# Designing a minibinder for a putative ester cyclase from Kribbella

Target sequence: MDHETAEDFYRRYMERCNAHRFDELDEFVHQDVRINDEPAGLDQYAAGLRAMVAPFVDYRWQVLELLVDGDRLAARFNDTGVLRDGRKLETQEFAVYHLDDGKIAEVRGVWVKADTSVLNQLDDA

Starting binder: RMSAESVERMFRRMLSGLKDQFISQVDEDPEKAEEDYDLAEVVARAWARHLAEYSDDDDDPEALRRLTEEFLAELREEIERRRR

Here is the predicted structure of the unmutated complex.
Amino acid sequence: MDHETAEDFYRRYMERCNAHRFDELDEFVHQDVRINDEPAGLDQYAAGLRAMVAPFVDYRWQVLELLVDGDRLAARFNDTGVLRDGRKLETQEFAVYHLDDGKIAEVRGVWVKADTSVLNQLDDA
Amino acid sequence: RMSAESVERMFRRMLSGLKDQFISQVDEDPEKAEEDYDLAEVVARAWARHLAEYSDDDDDPEALRRLTEEFLAELREEIERRRR
């Protein structure tokens, strides 16, 4: 899959996720998708996404970077969740994907720990 | 429906990510540690309630609550460690 095709695929996939249309992921995700190195399947993947967003009146993945290398994608997000009482959770997430025949066959995702060491290690310090 | 084992494994992974986020936030701004704890508690308890709906085991809601309390105790210890 060339780079422009992968970017279009991923944009459409993320639009579907941000619409919370988790019953409509079969266009992008294999029925036998593996999640975080475990066999899972599309139904379990959708259930996990529903559970993840459920506490929030709004949850959005904002893609900050997308890297493409053949049938592998890596994305970095800023995730924003808004609770019913108005409080917000904001975190970064990385996800790595392996595509098979134009659909996601494997996904690994983690919320990223913020690292302040760069701010404390100024070049002239 | 999912097996209780799968639900609990999913929950543990979600809690692990939330713990890492919590630790990062407390390290960046220790003065907000109690606010960060309260947020993590709300999220974790909500996740436990929603995940219980997917389990095929009537005892799984209690197991998810126990995992939640263990998680919250770990967060409390992280706060206390930084005060010592």

Every structure and binding effect described here is a computational prediction, not a measurement.

## Helix 2 and the target's nonpolar surface

What does W47M do in the binder's second helix?

Prediction: The variant binds far worse. Trp47 lies against the target's Met52, Pro55 and Trp111 and hydrogen-bonds to the Met52 backbone. With methionine, no reliable complex emerges, suggesting that this particular design depends on the large ring.

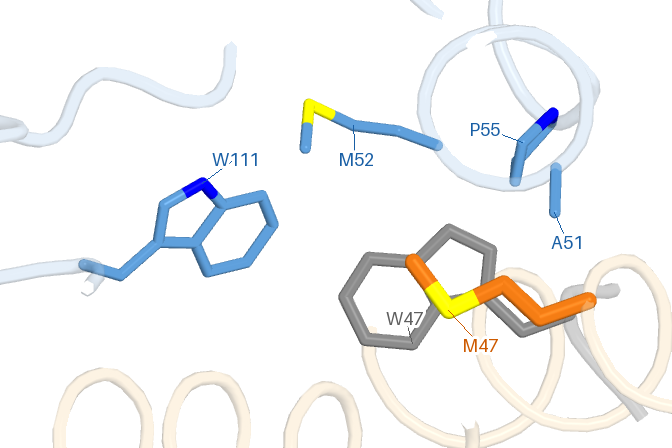
W47M near the target's Ala51, Met52, Pro55 and Trp111, with the old side chain gray, the new one orange and target residues blue. These views use one predicted model apiece and draw its polar contacts as dashes; the text follows the consensus of the predictions, so the two can differ.

How do L39M and A46G fare together?

Prediction: Affinity is higher, and the pair enters the working design. Leu39 met only the target's Leu83, whereas Met39 also reaches Arg87, Lys88 and Leu89. Gly46 gives up most of alanine's contact with the target's Pro55. Methionine's reach may explain the gain, but neither substitution is tested alone.

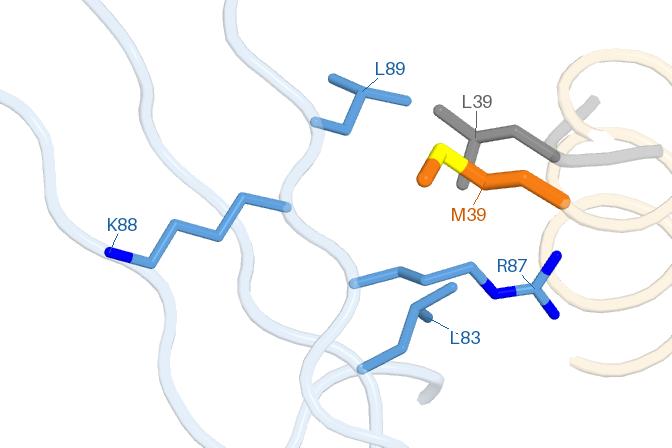
L39M with the target's Leu83, Arg87, Lys88 and Leu89.

What follows from D38W with H50W?

Prediction: Binding is far worse, with no dependable placement of the binder. Asp38 grazed the target's Arg87, and His50 rested against its Ala51 and Ala54. Either tryptophan could be too bulky.

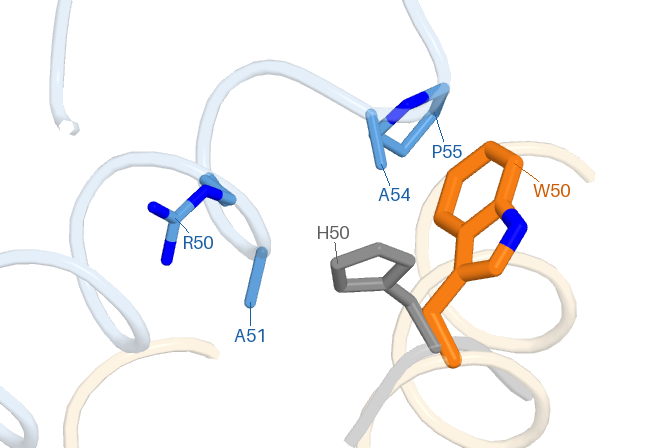
H50W overlaid on the earlier pose, with the target's Arg50, Ala51, Ala54 and Pro55.

What about L51M?

Prediction: It reduces affinity. The binder's Leu51 sits against the target's Ala51, which methionine only brushes, and the binder's His50 loses touch with that alanine too. Branched leucine probably fits this spot better than a flexible chain.

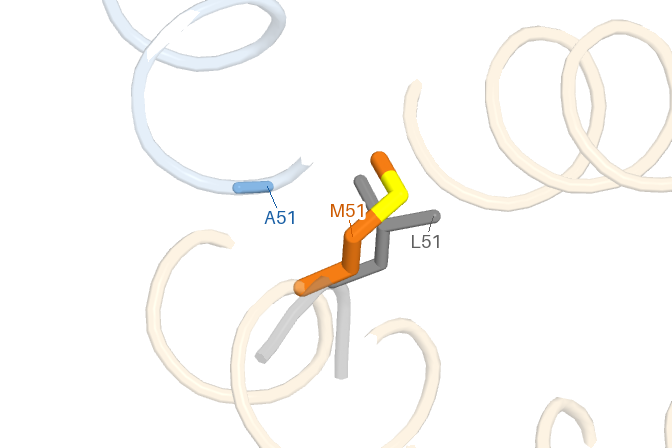
L51M beside the target's Ala51.

And L51K at the same position?

Prediction: Affinity is much lower. Lysine still reaches the target's Ala51, so the contacts do not explain the drop. It is also unbranched, and may pay an extra cost for bringing charge to a nonpolar spot.

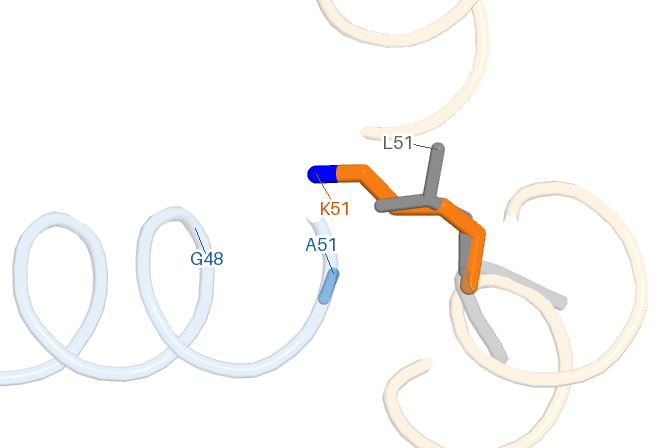
L51K with the target's Gly48 and Ala51.

Does V43I change anything?

Prediction: This variant binds better and becomes the working design. Both side chains touch the target's Phe56 and Leu83, so isoleucine's extra carbon plausibly fills the same greasy space more fully.

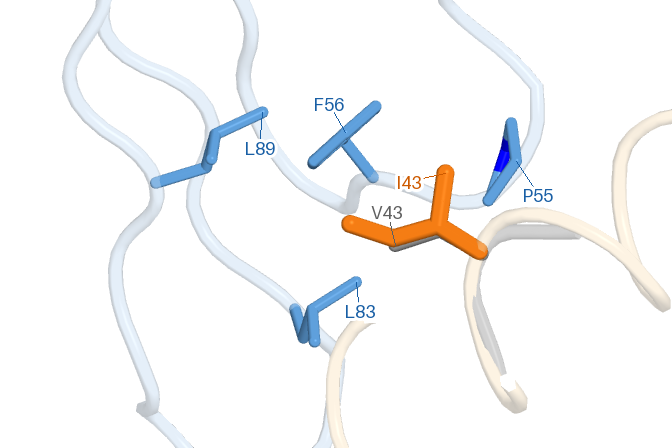
V43I among the target's Pro55, Phe56, Leu83 and Leu89.

How does the binder respond to M39R?

Prediction: It binds worse. Arginine keeps the target's Leu83 and hydrogen-bonds to its Lys88 backbone, but loses methionine's packing along Arg87, Lys88 and Leu89. A salt bridge from the binder's Asp38 to Arg87 also disappears. A positive charge seems a poor match beside that arginine.

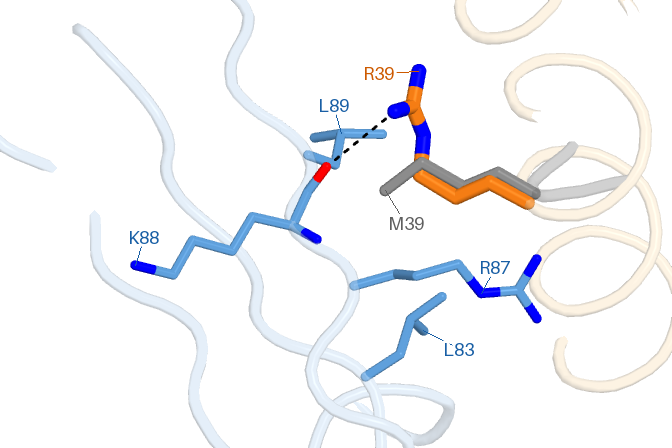
M39R with the target's Leu83, Arg87, Lys88 and Leu89.

## Both helices along the target's helical edge

What happens when M2S accompanies W47L?

Prediction: Affinity falls sharply, and the complex cannot be modelled with confidence. Met2, in the binder's opening loop, lay against the target's Gln44, while Trp47 covered Met52, Pro55 and Trp111. Both side chains shrink, and either loss could be responsible.

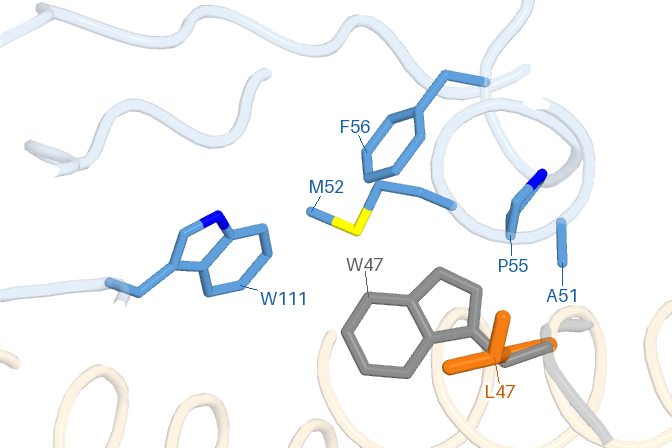
W47L superimposed on the earlier pose, with the target's Ala51, Met52, Pro55, Phe56 and Trp111.

What does W47F do on its own?

Prediction: Affinity is about the same, so tryptophan stays. Phenylalanine loses the hydrogen bond and the target's Trp111, but keeps Met52 and Pro55 and adds Ala51. The binder's Phe22 and His50 also pick up the target's Leu89 and Arg50, respectively. The hydrogen bond appears replaceable.

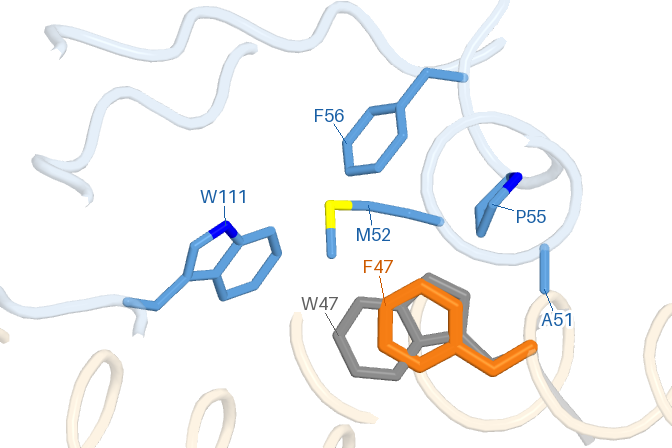
W47F with the target's Ala51, Met52, Pro55, Phe56 and Trp111.

How do M14V and Q25L, both in helix 1, turn out?

Prediction: The pair greatly reduces affinity and leaves no credible bound arrangement. Met14 reached the target's Ala51 and Met52, while Gln25 only skimmed Leu89. Valine is short and less suited to helices, which makes it the likelier cause, though the pairing leaves this open.

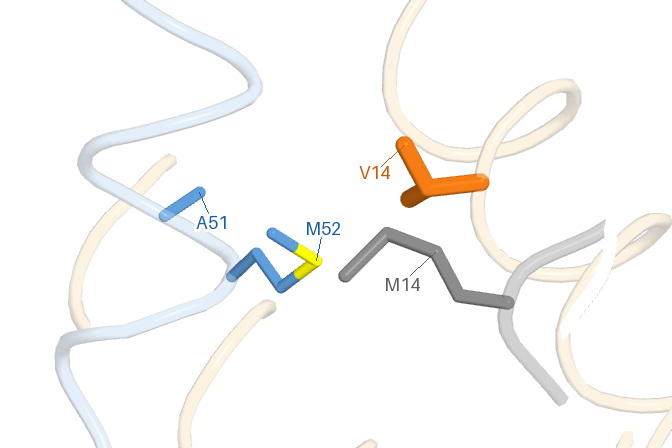
M14V beside the target's Ala51 and Met52.

What comes of H50S with Y54E?

Prediction: Together they enhance affinity, and both are carried forward. Ser50 keeps the target's Ala51 but releases Ala54. Glu54 preserves tyrosine's contact with the target's Ala47 and adds a salt bridge to its Arg50. That pairing may outweigh two apparent costs: the binder's Asp38 loses Arg87, and its Glu28 approaches the target's like-charged Asp115. The credit cannot be divided between the substitutions.

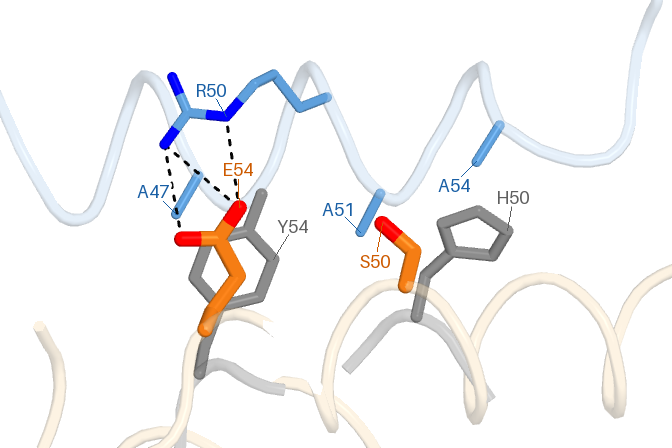
H50S and Y54E with the target's Ala47, Arg50, Ala51 and Ala54.

What does W47M do in the present working design?

Prediction: Affinity is now higher, and Met47 is kept. Of tryptophan's partners it retains only the target's Pro55, but contacts shift elsewhere. The binder's Met10 gains the target's Ala47, Ile43 gains Pro55, Asp38 recovers its salt bridge to Arg87, and Glu28 moves away from Asp115. The intervening substitutions may let the binder settle better around a smaller side chain. The same substitution can thus have opposite effects in different backgrounds.

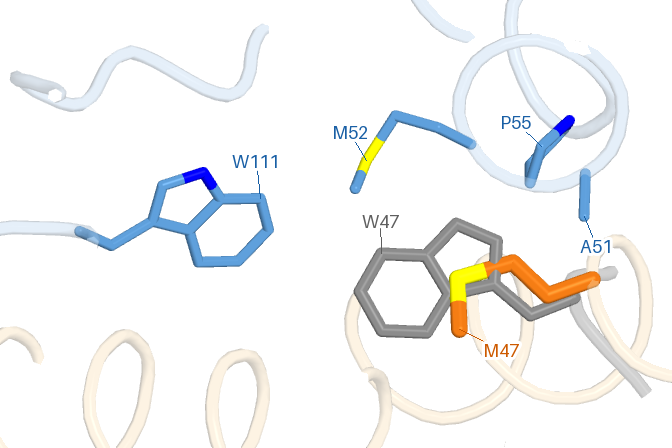
W47M with the target's Ala51, Met52, Pro55 and Trp111.

## The target's strands and the flanking contacts

Does Q21E matter?

Prediction: Binding hardly changes, and glutamine remains. Gln21 hydrogen-bonds to the target's Thr91 and the backbone of Glu90. Glutamate keeps the Thr91 bond and meets Lys113, but loses the backbone bond, perhaps because it cannot donate one. The binder's Asp38 also loses Arg87, and Met39 loses Leu89. These contacts alone do not explain the even result.

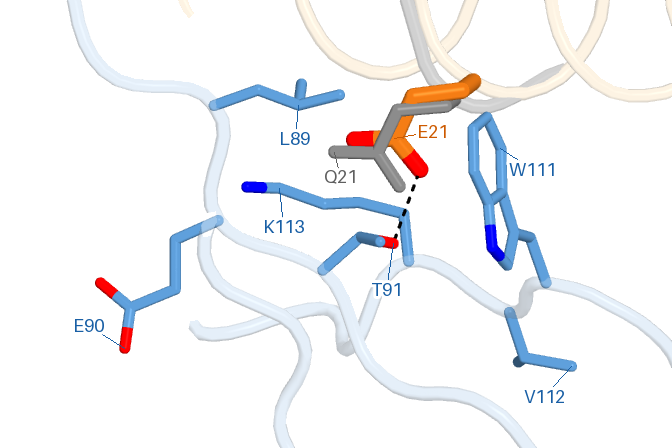
Q21E with the target's Leu89, Glu90, Thr91, Trp111, Val112 and Lys113.

What is the effect of Q25H plus S50L?

Prediction: The variant binds worse, and in a different pose. Position 25 stays peripheral, glancing off the target's Glu90 and Gln92 instead of Leu89 and Glu90. Where Ser50 met the target's Ala51, leucine meets Phe94, Arg108 and Gly109. Because the binder has moved, no single contact accounts for the loss.

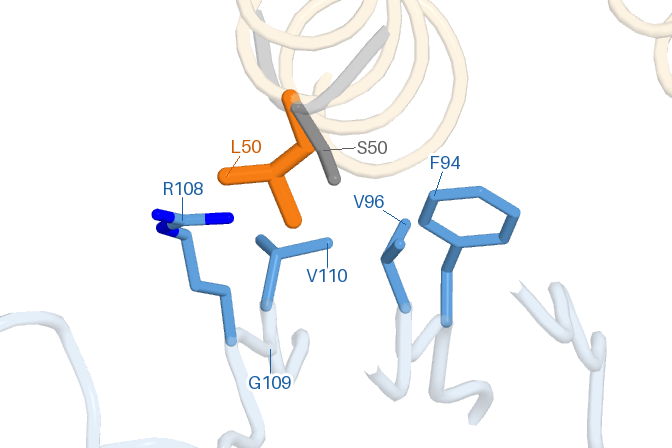
S50L with the earlier binder laid onto the new pose, near the target's Phe94, Val96, Arg108, Gly109 and Val110.

What about R9A?

Prediction: Affinity is essentially unchanged, and the substitution is not kept. Arg9 formed a salt bridge with the target's Glu38 in the starting binder, but has no lasting contact in the working design. Alanine has none either, so there is presumably little to lose.

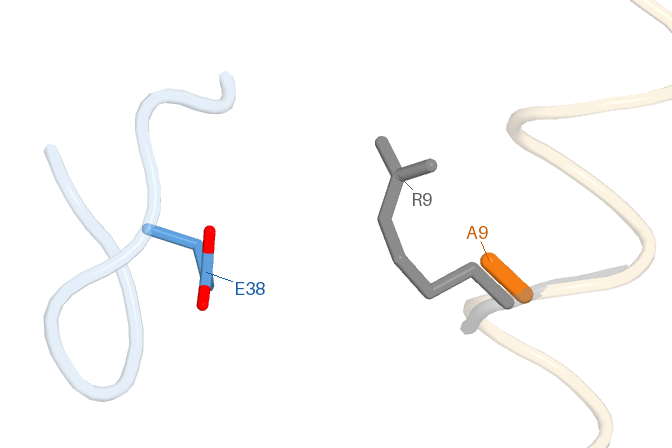
R9A and the target's Glu38.

How do M2Q and I43E fare?

Prediction: They lower affinity greatly. Gln2 keeps methionine's contact with the target's Gln44, and the binder's Ser6 gains a hydrogen bond there. Glu43 holds the target's Phe56 but loses Pro55. The binder's Met10, Gln21 and Val42 lose the target's Ala47, Thr91 and Leu83, respectively. Charge in a nonpolar patch is the likely problem, although it is not tested alone.

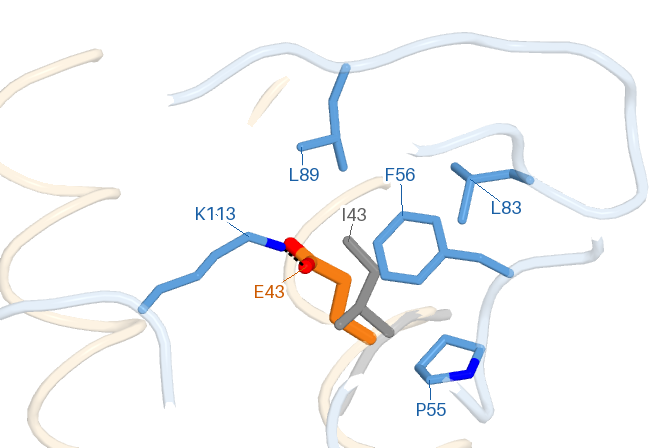
I43E with the target's Pro55, Phe56, Leu83, Leu89 and Lys113.

And S6F with I43F?

Prediction: Binding is much weaker, with no convincing docked structure. Ser6 lay at the fringe of the target's Gln44, and Ile43 nestled against Pro55 and Phe56. A rigid ring might crowd either site.

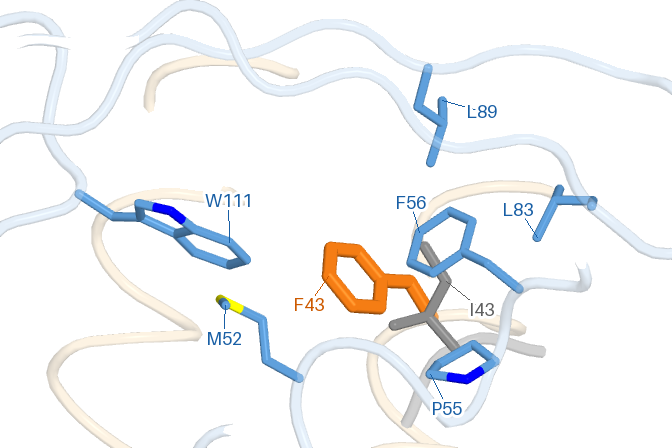
I43F with the target's Met52, Pro55, Phe56, Leu83, Leu89 and Trp111.

What do S24N and S50I do together?

Prediction: Affinity stays about level, so the working design stands. Asn24 loses serine's contact with the target's Lys113. The pose changes, taking position 50 from the target's Ala51 to Phe94, Val96, Arg108, Gly109 and Val110. Both variants with a branched nonpolar residue here shift pose, suggesting that such a group favors that other surface.

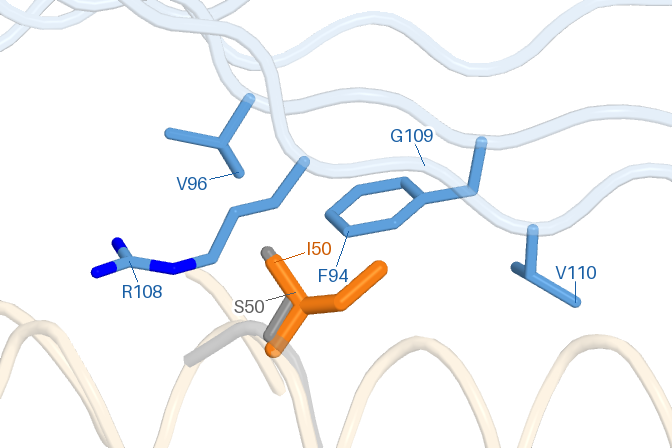
S50I with the earlier binder laid onto the new pose, near the target's Phe94, Val96, Arg108, Gly109 and Val110.

## What this target wants from a binder

The best design carries L39M, V43I, A46G, W47M, H50S and Y54E. It is predicted to bind far better than the starting binder, with a confidently modelled interface.

Final binder: RMSAESVERMFRRMLSGLKDQFISQVDEDPEKAEEDYDMAEVIARGMARSLAEESDDDDDPEALRRLTEEFLAELREEIERRRR

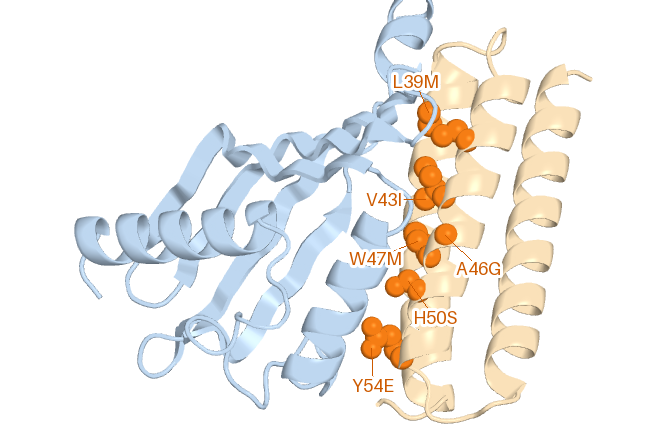
The final complex, with the target pale blue, the binder pale orange and side chains that differ from the start as orange spheres.

The predictions favor well-fitted nonpolar side chains along binder helix 2: Met39 across the target's Leu83, Arg87 and Leu89, Ile43 against Pro55 and Phe56, and Leu51 against Ala51. Position 47 depends on its surroundings, preferring tryptophan to methionine at first, accepting phenylalanine later, and favoring methionine in the final background. In helix 1, Met10, Met14 and Leu18 extend the packing over the target's Ala47, Gly48, Ala51, Met52 and Trp111.

Polar contacts border this core. The binder's Glu54, Asp38 and Arg13 pair with the target's Arg50, Arg87 and Glu38, respectively, and Gln21 bonds to Glu90 and Thr91, though glutamate serves about as well there. A small residue at binder position 50 suits this pose.

The predictions argue against positive charge at binder positions 39 and 51. Less certainly, since the substitutions came in pairs, they discourage charge or a ring at 43, a shorter side chain at 14, and tryptophan or a branched nonpolar group at 50.